The starting design is a nanobody set against a DUF1652 domain-containing protein from Pseudomonas.

Target sequence: MEIPYPLFKELVEDEFQGMSCHCALNQDRTATLAFRLNDPKRTAYEIPAIDFASASYWDLSLLIIDLRNHLEAVEAHASLRLSA

Starting nanobody: QVQLVESGGGLAQAGGSLRLSCAASGRTFSSYTMAWFRQPPGKEREFVAAGSPSGTLTYYADSVKGRFTISRDNAKNTVYLQMNSLKPEDTAVYYCAAGENPFTRRPEYFDYWGQGTQVTVSS

A model of the two together, with the target as the first chain:
């Protein structure tokens, strides 16, 4: 079963509301996630082109955990990352 | 730049096992999704398996679920594909690929590719 874009958008934006997550649909039907990290030296962080439509609900659960771990590592290094 | 080199291919009998390795060189291996694709004789390249940078998210083509396992060792900059219960239809050139997208089966979202390793499964 394909995950509808509105459901995917609501899920990730709610999960990462504390980082001001914004989910945008790309023309190739993938999604780009943009985050505002709570670090005064950071402006934005993007993860482009997630193929949400081919995901199962289990895939989405693991993706959320993976994103949480990755974003925590980025914040822990306190490094400025360029983004679009 | 990332360079990828596959190894571990060869001849196996149906029901047998092989383990493929993909050694990565260059910066930021730990930031890439690593994937395996394969190209059977006379067919287009198809997705096999992938693992996100942390290794938390792994996903597979339906044809290999339960038989193949992807894993990674970020300390060694290496990704593995354990192939069990091999079938003749698993015969293909297997390619290692790397990209920044944590979840995709589409080859166009993988920026770096190895040259491939041949796997042949006899009946």
């Amino acid at each position: 079963m394909e995950i509808p874009y509105p459901l995917f958008k609501e899920l990730v934006e709610d999960e990462f509301q504390g980082m001001s997550c914004h989910c945008a649909l790309n023309q190739d039907r993938t999604a780009t996630l943009a985050f505002r990290l709570n670090d005064p030296k950071r402006t934005a962080y993007e993860i482009p082109a997630i193929d949400f439509a081919s995901a199962s609900y289990w895939d989405l659960s693991l993706l959320i955990i993976d994103l949480r771990n990755h974003l925590e590592a980025v914040e822990a290094h306190a490094s400025l990352r360029l983004s679009a | 730049q990332v360079q990828l080199v596959e190894s571990g291919g060869g001849l196996a009998q149906a029901g047998g096992s092989l383990r493929l390795s993909c050694a990565a060189s260059g910066r930021t291996f730990s930031s890439y999704t690593m994937a395996w694709f394969r190209q059977p004789p006379g067919k287009e390249r198809e997705f096999v398996a992938a693992g996100s940078p942390s290794g938390t998210l792994t996903y597979y083509a339906d044809s290999v679920k339960g038989r193949f396992t992807i894993s990674r060792d970020n300390a060694k900059n290496t990704v593995y594909l354990q192939m069990n219960s091999l079938k003749p239809e698993d015969t293909a050139v297997y390619y290692c690929a790397a990209g920044e997208n944590p979840f995709t089966r589409r080859p166009e979202y993988f920026d770096y590719w190895g040259q491939g390793t041949q796997v042949t499964v006899s009946s």

Every structure and binding outcome here comes from computation, with no experiment behind it. Residues are numbered sequentially along each chain, not by an antibody scheme.

The nanobody binds in the model through two loops. In CDR2, Ser52 and Ser54 hydrogen-bond to target Asp66, while Leu57 rests against Leu62 and Leu63 on a target helix. In CDR3, Pro102 and Phe103 supply nonpolar contact, while Asn101, Arg105, Arg106 and Tyr109 make polar contacts around target Asp28, Ala49, Asp51 and Ser54. This design is the first running best.

## Mutant 1: position 103

Methionine in place of binder Phe103 leaves predicted binding about the same, and is not adopted. The phenylalanine lies against target Asp51, Ser54, Ala55 and Asp59, with a backbone-to-backbone hydrogen bond to Asp51. Methionine cannot be placed reliably, but the tie suggests that an aromatic ring is dispensable.

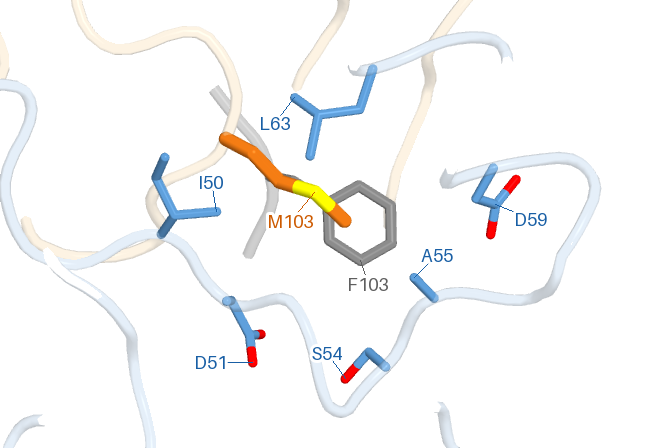
Methionine (orange) in place of binder Phe103 (gray), with target residues in blue, including Asp51, Ser54, Ala55 and Asp59. In every panel, a dashed line is a polar contact in that particular model; some don't hold up in repeat predictions, and the text doesn't count them.

## Mutant 2: positions 57 and 103

With glutamate in place of Leu57 and methionine in place of Phe103, the nanobody is predicted to bind more weakly. Its pose is uncertain. Since methionine alone is neutral, the likely cost is putting a charge beside target Leu62 and Leu63.

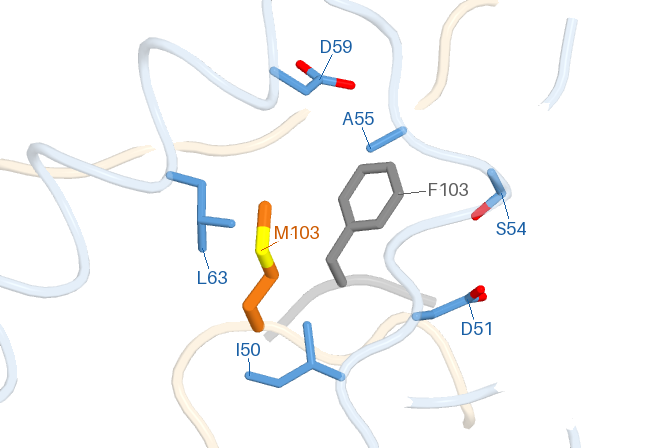
Methionine in place of binder Phe103, near target Ile50, Asp51 and Leu63.

## Mutant 3: positions 104 and 105

Tyrosine in place of binder Thr104, together with histidine in place of Arg105, is computed to be unfavorable. The threonine only grazes target Asp51, while the arginine hydrogen-bonds to target Ser54. Histidine may fall short or tyrosine may crowd the loop; no dependable structure distinguishes these possibilities.

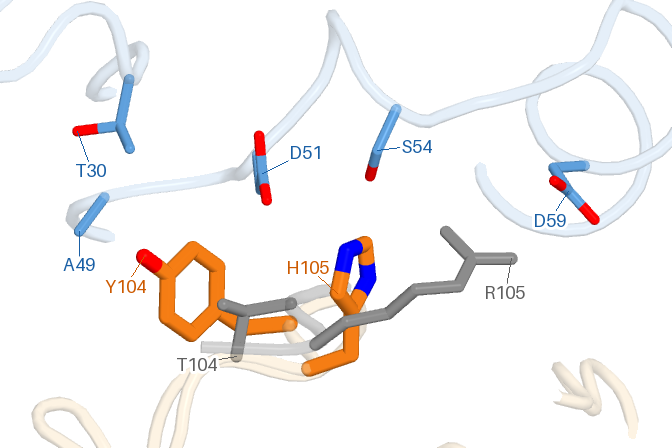
Tyrosine and histidine in place of binder Thr104 and Arg105, overlaid on the earlier pose near target Asp51 and Ser54.

## Mutant 4: position 106

Isoleucine in place of binder Arg106 weakens predicted binding. The arginine forms a salt bridge with target Asp51 and hydrogen-bonds to the backbone of target Asp28. The new geometry is unresolved, but a hydrocarbon side chain can do neither, which probably explains the loss.

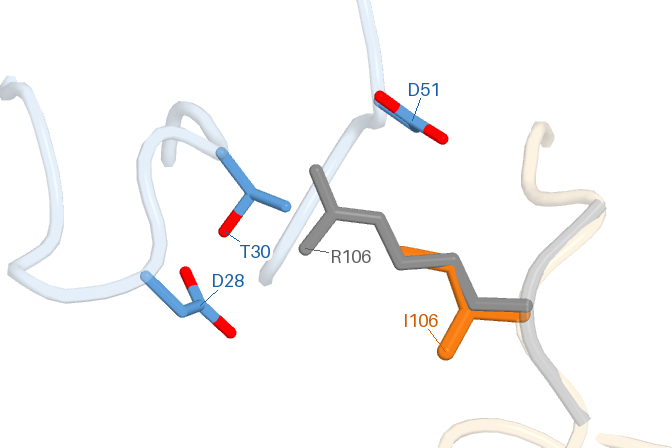
Isoleucine in place of binder Arg106, overlaid on the earlier pose near target Asp28 and Asp51.

## Mutant 5: position 101

A nanobody with leucine in place of Asn101 is predicted to bind more weakly. The asparagine hydrogen-bonds to the backbone of target Ala49. Leucine, whose placement is unclear, presumably gives up that bond without gaining enough in return.

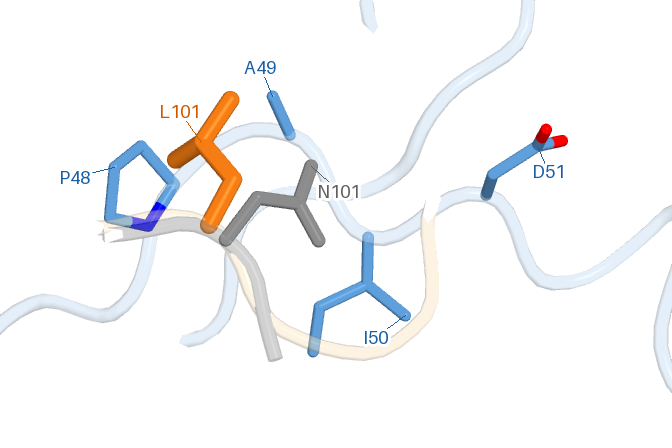
Leucine in place of binder Asn101, overlaid on the earlier pose near target Pro48 and Ala49.

## Mutant 6: position 54

Arginine in place of binder Ser54 is computed to be unfavorable. The serine hydrogen-bonds to target Asp66. Arginine could in principle pair with that acid, but the model settles on no clear arrangement, and the side chain may be too long for the space.

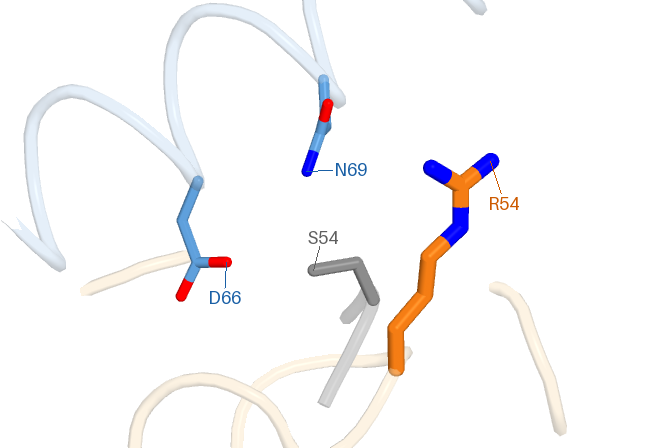
Arginine in place of binder Ser54, near target Asp66 and Asn69.

## Mutant 7: position 104

With histidine in place of binder Thr104, predicted binding is weaker. The threonine's marginal contact with target Asp51 does not explain this, and the histidine has no trustworthy placement.

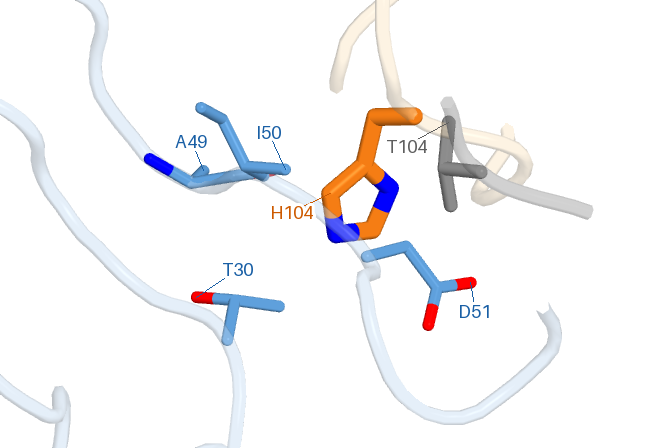
Histidine in place of binder Thr104, near target Thr30, Ala49 and Asp51.

## Mutant 8: positions 106 and 109

Histidine in place of binder Arg106 and leucine in place of Tyr109 are jointly computed to be unfavorable. Both original residues hydrogen-bond to target Asp28; the arginine also pairs with target Asp51, and the tyrosine covers target Ala49. The pose is undetermined, but losing charge and hydrogen-bonding reach plausibly hurts beside these acids.

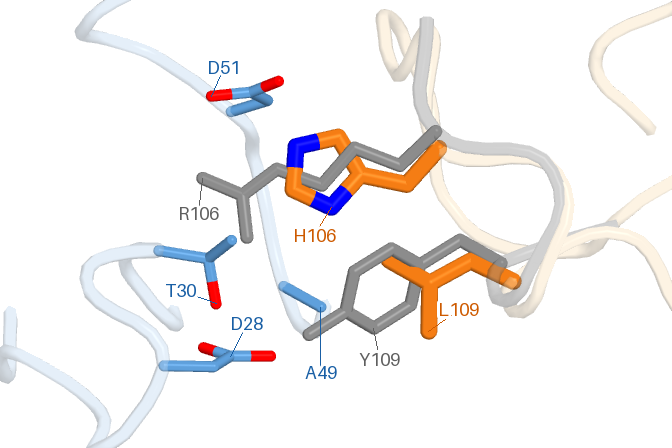
Histidine and leucine in place of binder Arg106 and Tyr109, overlaid on the earlier pose near target Asp28, Ala49 and Asp51.

## Mutant 9: positions 57 and 102

Carrying isoleucine in place of Leu57 and asparagine in place of Pro102, the nanobody is predicted to bind more weakly. The proline sits against target Ile47, Ile50 and Leu63, a greasy surface that probably suits an amide poorly. Isoleucine's branching could also disturb the fit at target Leu62 and Leu63. Neither substitution is isolated or reliably modelled.

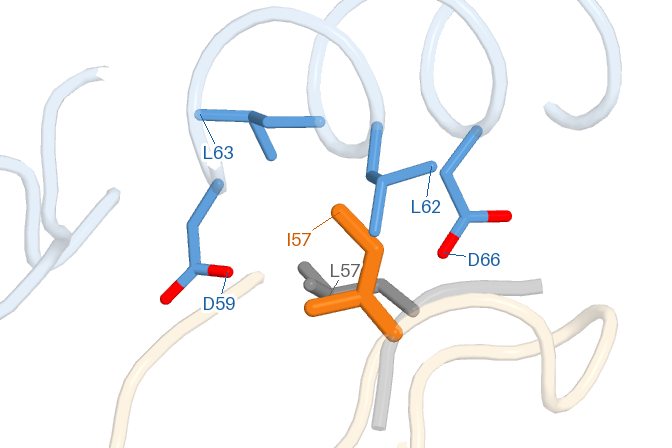
Isoleucine in place of binder Leu57, near target Leu62 and Leu63.

## Mutant 10: position 103

Glutamine in place of binder Phe103 is computed to be unfavorable. Its contacts are unknown, but it resembles the tolerated methionine in size, so its polarity is the likelier problem near target Ala55.

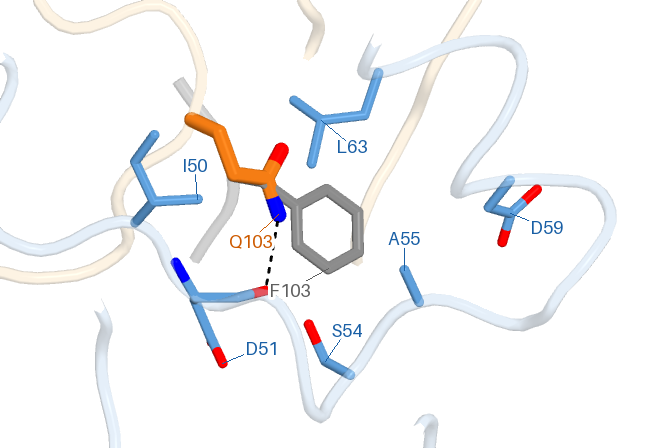
Glutamine in place of binder Phe103, near target Ile50, Ala55 and Leu63.

## Mutant 11: position 101

With tyrosine in place of Asn101, the nanobody is predicted to bind more tightly and becomes the running best. The hydrogen bond to target Ala49 gives way to contact with target Tyr45 and Pro48, and the pose shifts. Binder Pro102 trades target Leu63 for His70. Binder Phe103 gains target Asp66 and Leu67 and loses its packing against Asp51 and Ala55, though its backbone bond survives. Given leucine's result here, the gain seems to need more than hydrophobicity, perhaps a broad ring and the accompanying shift.

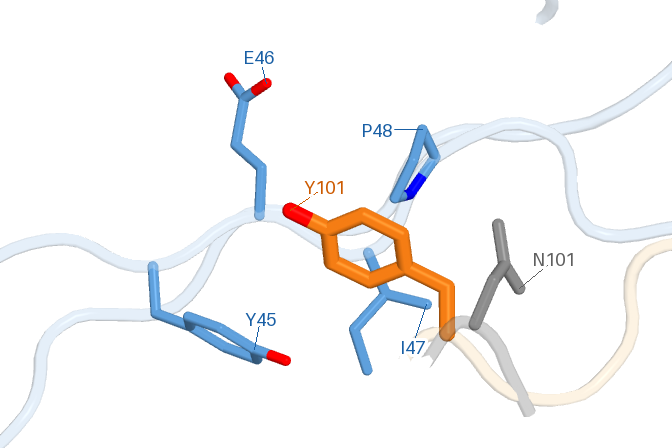
Tyrosine in place of binder Asn101, with the old binder overlaid on the new pose, near target Tyr45 and Pro48.

## Mutant 12: positions 56 and 103

Aspartate in place of binder Thr56, with methionine in place of Phe103, is computed to be favorable, and both join Tyr101 in the running best. The aspartate leans on target Leu62, which the threonine only brushes. Methionine keeps the backbone bond and the contacts with target Ile50 and Leu63, exchanging Asp66 and Leu67 for Asp51, Ser54 and Ala55. Binder Pro102 gains target Leu67, while binder Ser54 loses its bond to target Asp66. A flexible methionine may suit the shifted pose, but neither substitution can be credited alone.

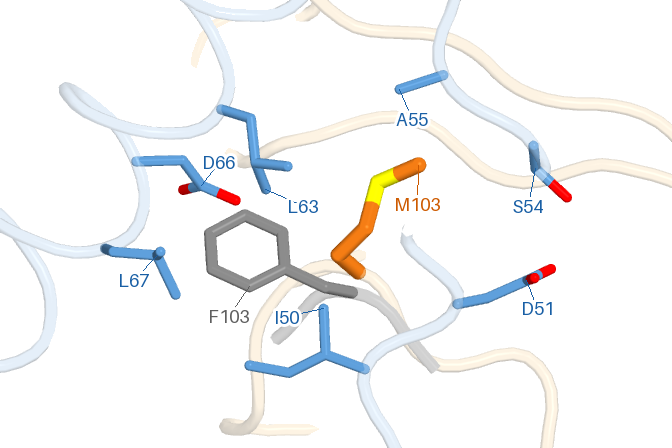
Methionine in place of binder Phe103, near target Ile50, Asp51, Ser54, Ala55 and Leu63.

## Mutant 13: position 57

Predicted binding weakens with glycine in place of binder Leu57. The leucine covers target Asp59, Leu62 and Leu63, whereas glycine merely skims target Ser56, Tyr57 and Asp66. Binder Met103 also loses packing against target Asp51 and Ser54, suggesting that Leu57 helps seat CDR3.

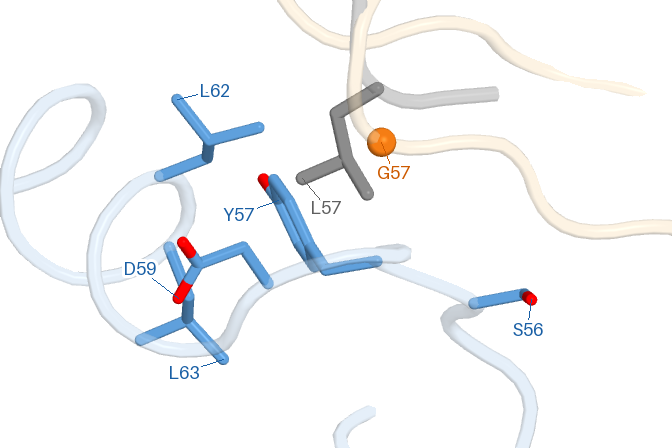
Glycine in place of binder Leu57, near target Asp59, Leu62 and Leu63.

## Mutant 14: positions 103 and 104

With valine in place of Met103 and aspartate in place of Thr104, the nanobody is predicted to bind far more weakly. No credible pose emerges. Valine may be too short to span target Ile50, Ala55 and Leu63. Aspartate replaces a threonine now hydrogen-bonded to the backbone of target Ala49, and could repel target Asp51.

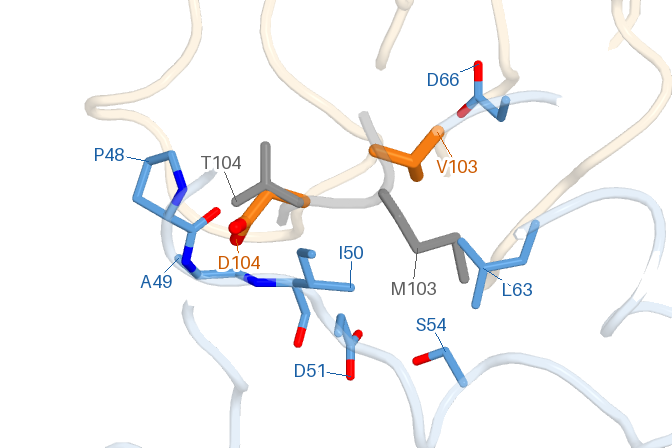
Valine and aspartate in place of binder Met103 and Thr104, overlaid on the earlier pose near target Ala49, Ile50 and Asp51.

## Mutant 15: position 57

Serine in place of binder Leu57 is computed to be unfavorable. It gains a hydrogen bond to target Asp66, which apparently cannot repay the lost nonpolar contact with the helix. Binder Pro102 also leaves target Leu67, and binder Met103 loosens from target Asp51 and Ser54.

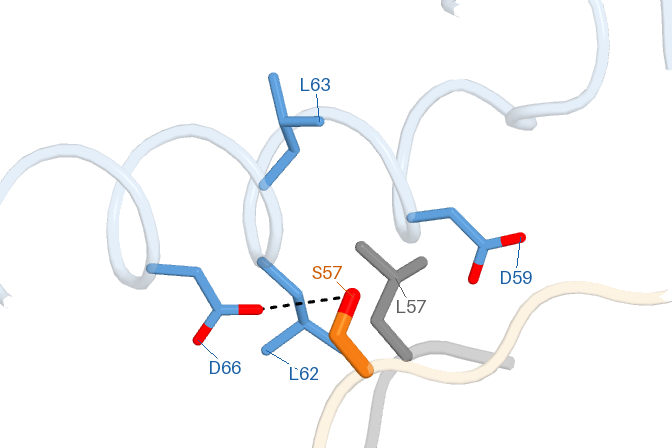
Serine in place of binder Leu57, near target Leu62, Leu63 and Asp66.

## Mutant 16: position 102

Alanine in place of binder Pro102 makes predicted binding much weaker. The proline nestles against target Ile47, Leu67 and His70; alanine reaches only target Pro48. Binder Tyr101 picks up target Ile47, but binder Met103 loses packing against target Asp51 and Ser54. Proline's ring probably both fills this patch and stiffens the loop.

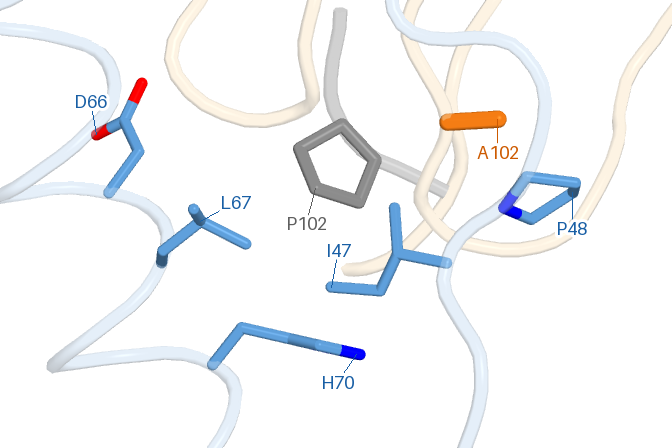
Alanine in place of binder Pro102, near target Ile47, Pro48, Leu67 and His70.

## Mutant 17: positions 52 and 59

Aspartates in place of binder Ser52 and Tyr59 are computed to be strongly unfavorable. In the running best, these CDR2 residues have only glancing contact with target Asp66 and Ser54, respectively, which hardly explains so large a loss. Repulsion from the acidic target surface is plausible, though no reliable structure confirms it.

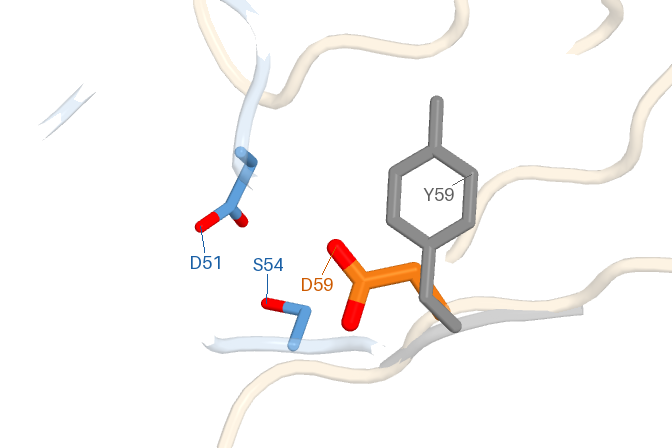
Aspartate in place of binder Tyr59, overlaid on the earlier pose near target Asp51 and Ser54.

## Mutant 18: position 105

Lysine in place of Arg105 gives a nanobody predicted to bind more tightly, and it becomes the running best. Like the arginine, lysine lies against target Asp51, forms a salt bridge with it and hydrogen-bonds to target Ser54. Binder Met103 loses its packing against that aspartate. These contacts do not explain the gain.

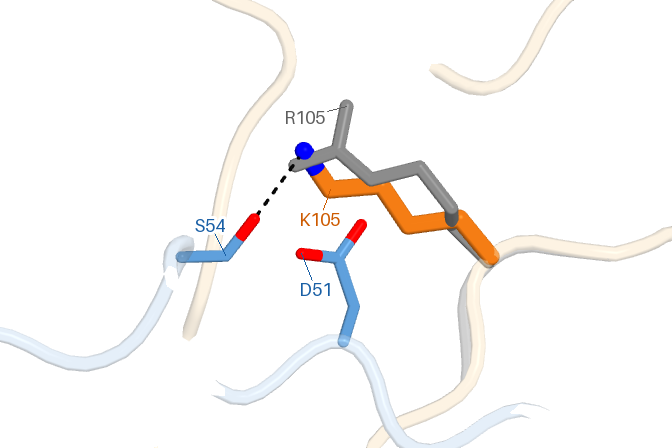
Lysine in place of binder Arg105, near target Asp51 and Ser54.

## Mutant 19: position 109

Lysine in place of binder Tyr109 is computed to be highly unfavorable. The tyrosine lies over target Pro48 and Ala49. Lysine's position is uncertain, but a slender, charged chain probably covers this nonpolar spot poorly, even on an acidic target.

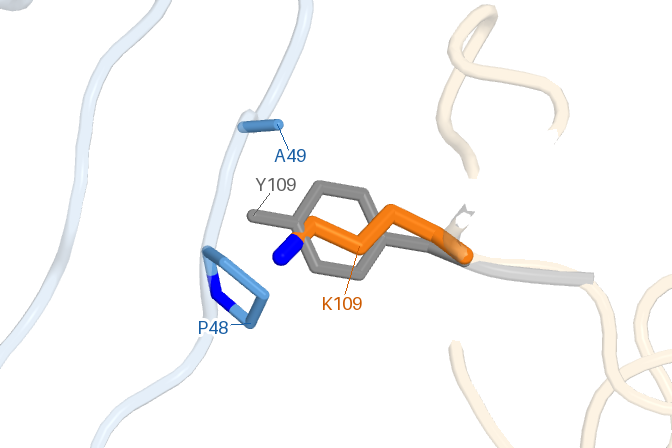
Lysine in place of binder Tyr109, overlaid on the earlier pose near target Pro48 and Ala49.

## The overall best

Mutant 18 is the overall best, with aspartate in place of Thr56, tyrosine in place of Asn101, methionine in place of Phe103 and lysine in place of Arg105. It is predicted to bind far more tightly than the start, and its interface is modelled with moderate confidence.

Final nanobody: QVQLVESGGGLAQAGGSLRLSCAASGRTFSSYTMAWFRQPPGKEREFVAAGSPSGDLTYYADSVKGRFTISRDNAKNTVYLQMNSLKPEDTAVYYCAAGEYPMTKRPEYFDYWGQGTQVTVSS

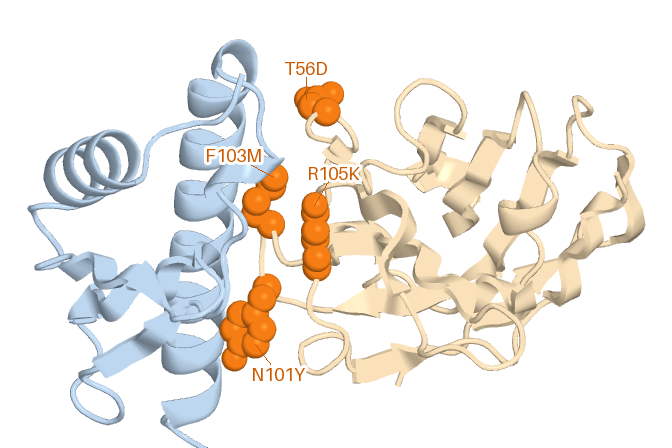
The final complex, with the target pale blue, the binder pale orange and side chains that differ from the start as orange spheres.

## What this target wants

The predictions favor a nonpolar core in the binder's CDR3: tyrosine at 101 against target Pro48, proline at 102 against target Ile47, Leu67 and His70, and a long hydrophobic residue such as methionine at 103 against target Ile50, Ala55 and Leu63. Binder Leu57 extends this core over target Leu62 and Leu63, and binder Tyr109 over target Pro48 and Ala49.

Around the core, they favor positive charges, with binder Lys105 paired to target Asp51 and binder Arg106 to target Asp28. Hydrogen bonds involving the backbone link binder Glu100, Met103 and Thr104 to target His70, Asp51 and Ala49, respectively.

They disfavor shrinking binder Leu57 or Pro102, a polar residue at 103, bulkier residues at 54 or 104, removing the charge at 106, and replacing the ring at 109. Acids at binder positions 52, 57, 59 and 104 also look risky, although each appears only alongside another substitution.